# Minibinder design against a Bacteroidota ester cyclase

A tryptophan marks the binding site on this ester cyclase from Bacteroidota, in an aromatic cluster that receives the N-terminal methionine of a 68-residue minibinder. All structures and outcomes here are computed predictions; none comes from an assay.

Target sequence: MKTHNYSILTLIAVLFLCLGCQSNSELENADYNRKLILQYHEVWNTGQVEKLNEILAPDFVCHYLTDQEWKGIAGSKTEIVNWRALFPDWHEEVVDIIIEKDKVVTRYNSTGTHSGTYEGIDSTGTKVMIAEISIYRIKDGKLAEQWCLMDDSALKNQLIKSLKPI

Starting binder: MPARPSGRGGREYRNMSRADKEEYDRLQERLASLAEEHEEPGLSPEERDEIYAKAREVNRRLNEVRAR

Predicted starting complex, target first:
């Protein structure tokens, strides 16, 4: 009768240890993924695009709406430098972050001063504020894919409103 | 992360003449080159501002090509 009781207790202890180890690994991955995505937002806030070499997968793709994308580390550096040329003080404040397995979702508020031609509108000096949501997919510790929604209508309307006569 | 409205340029690009596509592609290559220059270590604030000024002018030209 001895072996059944020891075997059951040993099995329960092994299962408990496995569940504990798995739980810690998931928390460490979630913390890593959170930090990675916050570092990516900080590249947009600073223009330090060289940091993308450690953040982005070589095959990174950002999808904007249904019909636009930019690809790769070099393409992403170009987009950030170009955007910050138009909005040199661009700042993204993350207000919500959700992490589930290989996905991260951020809701963030973006501000900037309109300093170059956007949608045919020359520099106005207008301070804009827009809401954004992005979904990120992480693979092998790198940002591999992004789906971004920005309130384009709000951005353009703020600039058009700034053109009204005195 | 702002999503910029270059996707409307996707349809606009497909509808461009061959000459306009070539100019658009050259301007995009210039932006990529400016982004490489921006990475150079030891740039002064003035040198970074010059890169941004060049990028703004290239972007203005891209807007003109898109509007044709």

At the start, the binder's N-terminal loop places Met1 against target Tyr40 and Trp44, and Pro2 against target Trp83, Trp90 and Met150. Binder helices 2 and 3 lie along the target helix bearing Thr78, Val81, Asn82 and Ala85, and helix 3 also reaches the target loop around Thr117. Each design mutates the best binder so far, called the working design.

1. A55L is predicted to be beneficial. In binder helix 3, Ala55 only grazes target Asn82 and Ala85, whereas leucine rests against Ala85, probably filling a gap with nonpolar surface. Elsewhere, binder Glu39 loses its salt bridge to target Lys77 and gains contact with Val81. A55L enters the working design.

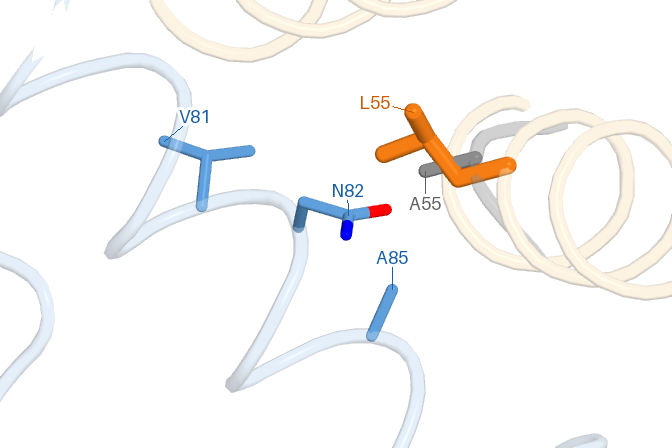
A55L is shown with the old side chain in gray, the new one in orange, and target Val81, Asn82 and Ala85 in blue. Only one of the repeated predictions is pictured each time, with dashes for its possible hydrogen bonds; the text follows the consensus of the predictions, so the two can differ.

2. A3Q with Y52F ranks far worse. Binder Ala3 normally sits against target Tyr64, and binder Tyr52 against target Arg84 and Ala85. The mutations enlarge a small loop residue and remove a hydroxyl from helix 3, but no reliable placement emerges, and this design cannot separate their effects.

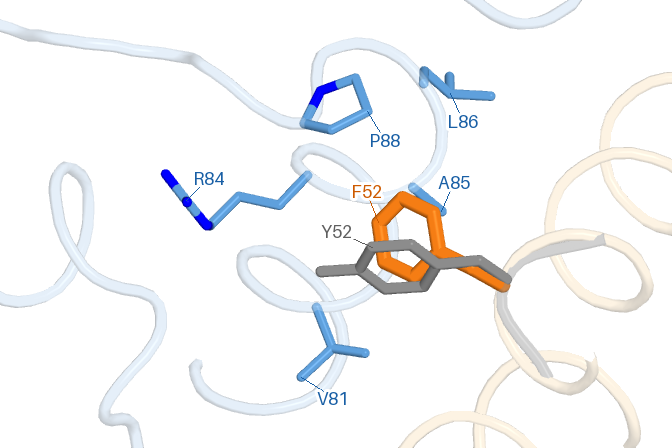
Y52F is overlaid on the earlier pose beside target Val81, Arg84 and Ala85.

3. With R4N and A35L, predicted affinity falls sharply. Binder Arg4 forms a salt bridge with target Glu119; asparagine instead makes backbone hydrogen bonds with target Gln68 and Glu79. In helix 2, Leu35 keeps alanine's contact with target Val81 but exchanges Thr78 for Lys77. The binder shifts, and its Leu31 leaves target Asn82. Either mutation could be responsible.

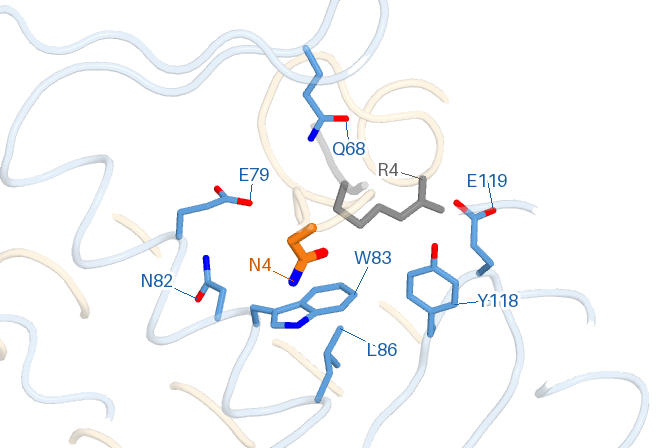
R4N appears among target Gln68, Glu79, Trp83 and Glu119.

4. E39D is predicted to be strongly deleterious. Glu39, in binder helix 2, lies against target Val49 and Val81, and with aspartate the binder has no dependable position. The charge is unchanged, so the shorter side chain may simply fail to reach the valines.

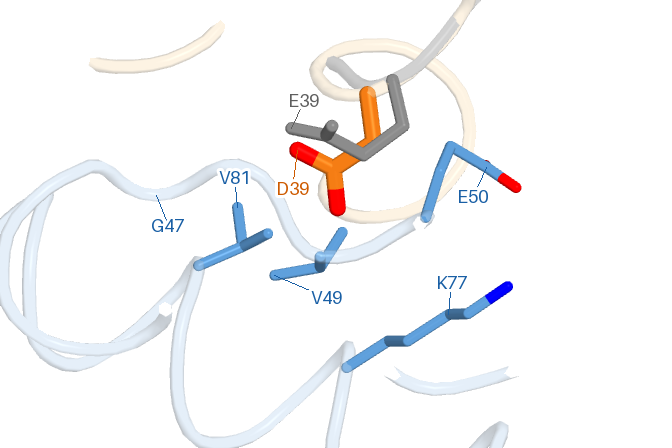
E39D is overlaid on the earlier pose near target Val49, Glu50 and Val81.

5. R56L is expected to hurt badly. From binder helix 3, Arg56 hydrogen-bonds to the backbone of target Ala85 and Ser115 and leans on Gly116. Leucine's side chain cannot donate those bonds, which may explain why the complex becomes uncertain.

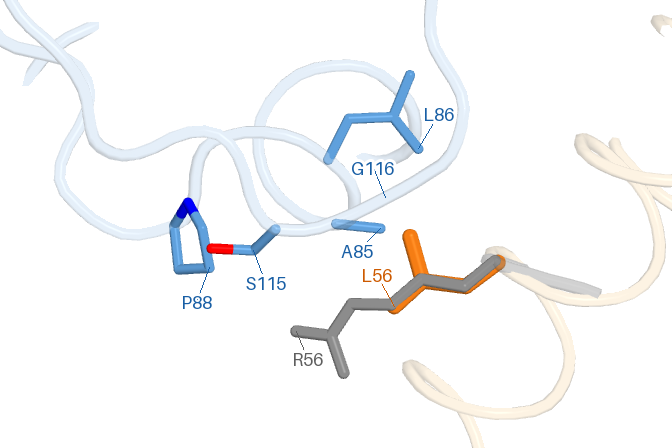
R56L is superimposed beside target Ala85, Ser115 and Gly116.

6. The design carrying M1H and E39Y is predicted to bind much more weakly. Binder Met1 nestles against target Trp44, Trp70 and Cys148, with backbone hydrogen bonds to Glu92 and Glu132, while binder Glu39 covers the two target valines. The binder moves, and neither replacement holds a consistent contact. Both rings may fit poorly where flexible chains sit, but their separate costs are unknown.

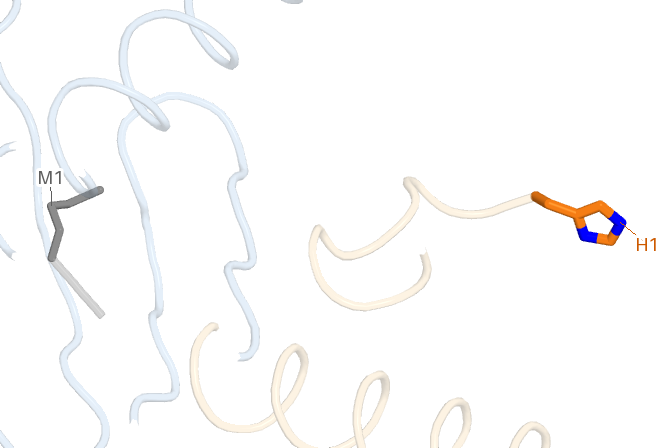
M1H is shown in overlay, with no target residue close enough to draw.

7. N59E with R60I ranks far below the working design. In helix 3, Asn59 hydrogen-bonds to target Asn82 and touches Leu86, while Arg60 only brushes target Thr117 and Asp122. The mutant cannot be placed reliably. A disturbed hydrogen bond or a more negative surface near Asp122 could contribute.

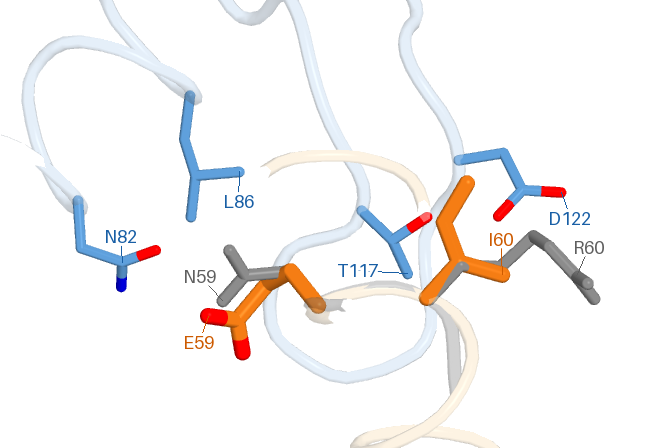
N59E and R60I are superimposed near target Asn82, Leu86, Thr117 and Asp122.

8. A32N makes predicted affinity fall steeply. Ala32, in binder helix 2, makes only glancing contact with target Thr78, yet asparagine leaves the binding mode unresolved. Asparagine's lower helix propensity may matter, but the contacts do not explain so large a loss.

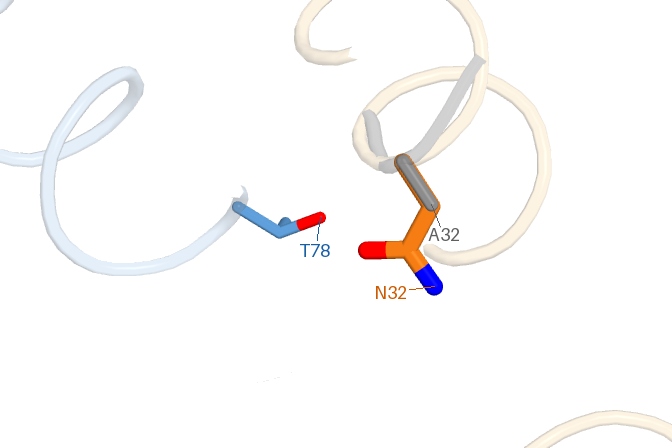
A32N is overlaid on the earlier pose next to target Thr78.

9. M1Y together with R56N is predicted to be highly deleterious. No credible arrangement is found. Tyrosine may be too bulky for methionine's place by target Trp44 and Trp70, and asparagine too short to reach the target backbone at Ala85 and Ser115. Neither explanation is tested alone.

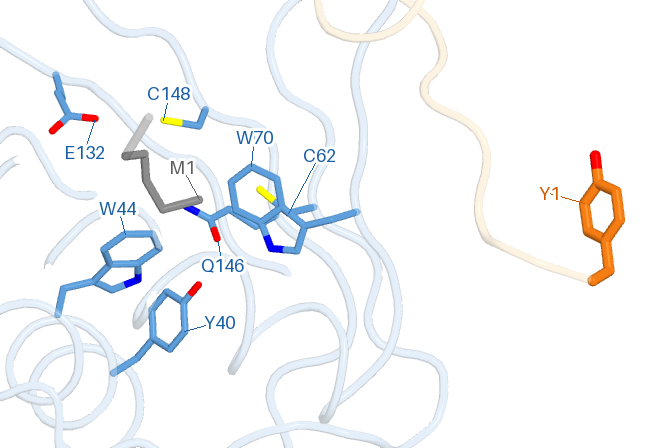
M1Y is superimposed among target Tyr40, Trp44, Trp70 and Cys148.

10. A3L plus N59D ranks much worse. Leucine adds bulk where binder Ala3 meets target Tyr64, and aspartate removes the amide with which binder Asn59 can donate a hydrogen bond to target Asn82. The binder's position becomes uncertain, and either mutation may be the cause.

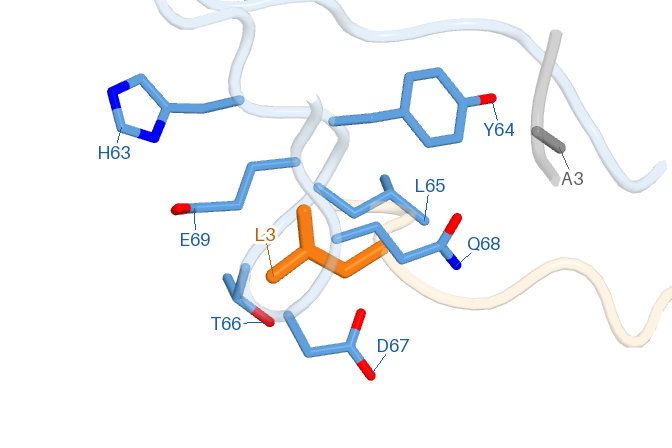
A3L is overlaid on the earlier pose near target Tyr64, Asp67 and Gln68.

11. L55F is expected to hurt severely. Binder Leu55 rests on target Ala85, but phenylalanine ends up against target Asn109, Thr111 and Met129 in a different binding mode. The original space seems to suit leucine better than either a small methyl group or a rigid ring.

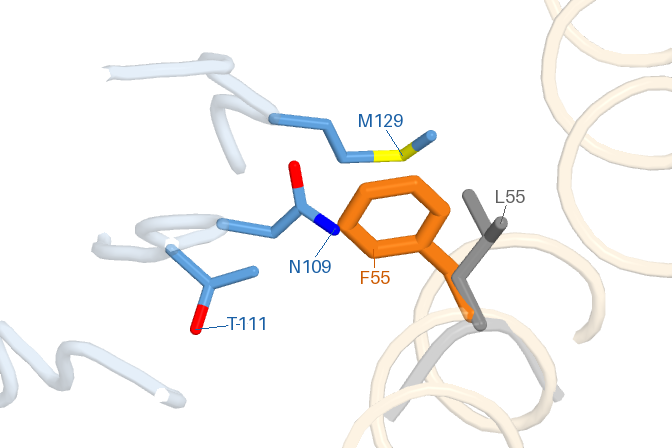
L55F is overlaid on the new pose with target Asn109, Thr111 and Met129.

12. With R4E, the binder is predicted to bind far more weakly. The salt bridge to target Glu119 disappears, Glu4 finds no lasting partner, and the binder docks differently. Repulsion between the two glutamates in the original arrangement is a plausible reason.

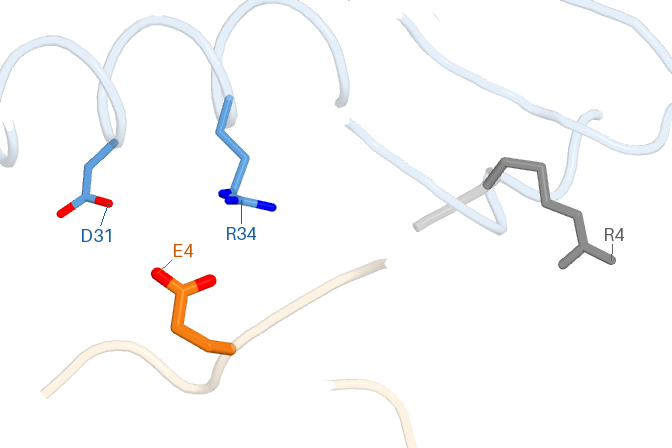
R4E is overlaid on the new pose with target Asp31 and Arg34.

13. E39Q ranks far worse. Glutamine is long enough to reach target Val49 and Val81 as glutamate does, yet the binder finds no convincing placement. Length alone therefore cannot account for this position, and the contacts do not show why glutamate is preferred.

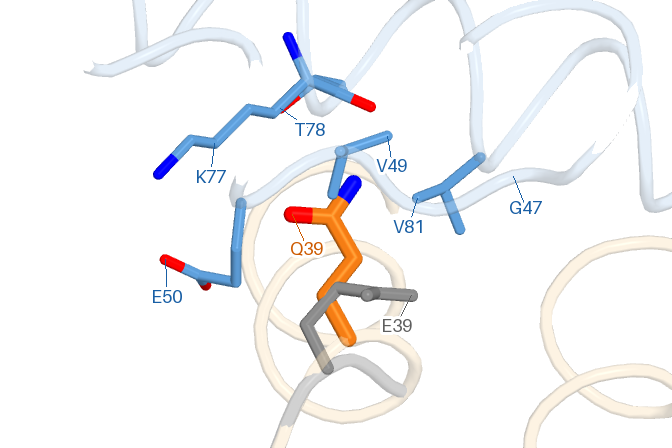
E39Q is superimposed near target Val49, Lys77 and Val81.

14. A3Y with Y52S is predicted to be very deleterious. The pair puts a large ring beside target Tyr64 and removes the one covering target Arg84 and Ala85, leaving the complex poorly defined. Crowding in the binder's loop and lost packing on helix 3 are both possible.

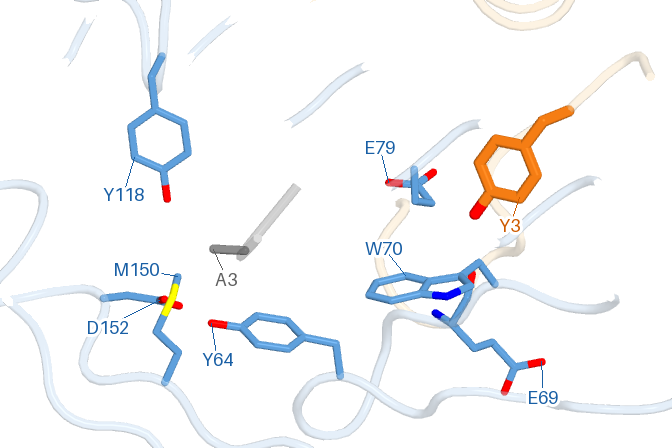
A3Y is overlaid on the earlier pose among target Tyr64, Trp70 and Tyr118.

15. Predicted affinity falls a long way with R60T. Binder Arg60 only skims target Thr117 and Asp122, so its contacts hardly explain why the mutant lacks a reliable position. Losing a positive charge near Asp122, or putting a β-branched residue in helix 3, may matter; the earlier R60I does both too.

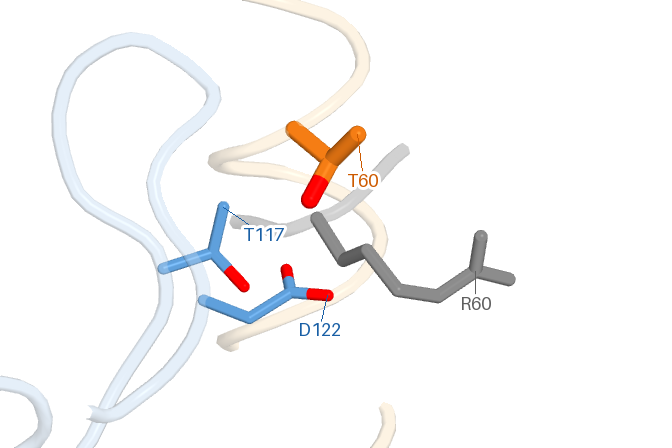
R60T appears beside target Thr117 and Asp122.

16. R4Y with N63S is predicted to bind more tightly. Binder Tyr4 gives up the salt bridge to target Glu119 and settles against Trp83 and Tyr118. In helix 3, Ser63 loses asparagine's hydrogen bond to the backbone of target Gly120 and only grazes that loop. Binder Arg60 now rests on target Thr117, while Met1 leaves target Trp70. Aromatic packing plausibly drives the gain, though neither mutation is tested alone. Both join the working design.

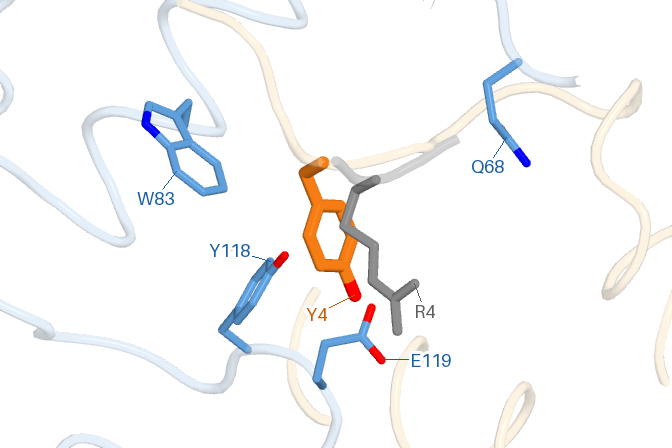
R4Y is shown with target Gln68, Trp83, Tyr118 and Glu119.

17. Y52F alone is predicted to be neutral. Phenylalanine covers target Arg84 and Ala85 just as tyrosine does, so the hydroxyl appears dispensable. This points toward A3Q as the problem in design 2, although the surrounding sequence now differs. The working design keeps Tyr52.

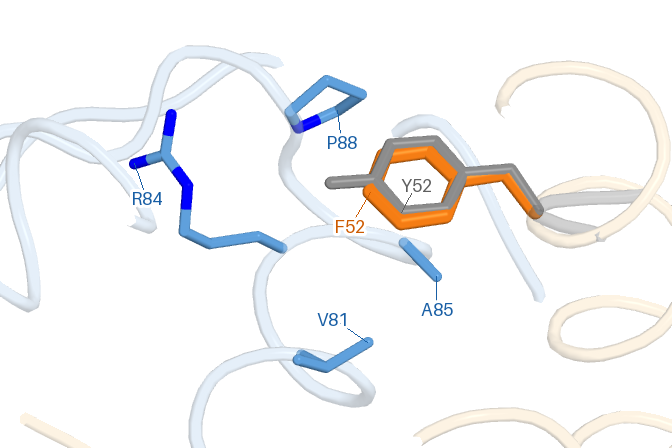
Y52F appears beside target Val81, Arg84, Ala85 and Pro88.

The best overall is design 16, which carries R4Y, A55L and N63S. It ranks far better than the starting binder and has a well-defined predicted interface.

Final binder: MPAYPSGRGGREYRNMSRADKEEYDRLQERLASLAEEHEEPGLSPEERDEIYAKLREVNRRLSEVRAR

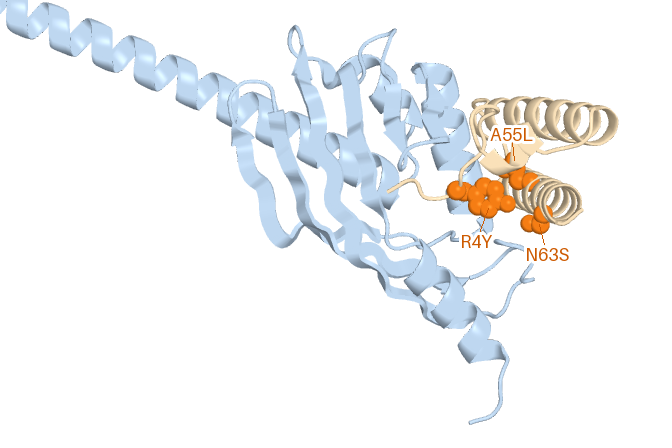
The whole final complex shows the target in pale blue, the binder in pale orange, and the side chains that differ from the start as orange spheres.

The predictions favor a binder that pairs an anchored N-terminal loop with closely fitted helices. In the loop, they favor flexible Met1 by target Tyr40 and Trp44, a small residue at position 3, and tyrosine at position 4 against target Trp83 and Tyr118, although these preferences rest on paired mutations. On helix 2, they favor alanine at 32, probably alanine at 35, and specifically glutamate at 39, against target Val49 and Val81. On helix 3, they favor an aromatic ring at 52 and leucine at 55 around target Ala85, arginine at 56 to bond with the target backbone, arginine at 60 near target Thr117, and probably asparagine at 59 for target Asn82. They disfavor glutamate at binder position 4, phenylalanine at 55, leucine at 56, and even conservative replacements at 39. Lightly contacting positions also deserve care, since asparagine at 32 and threonine at 60 each carry a large predicted cost.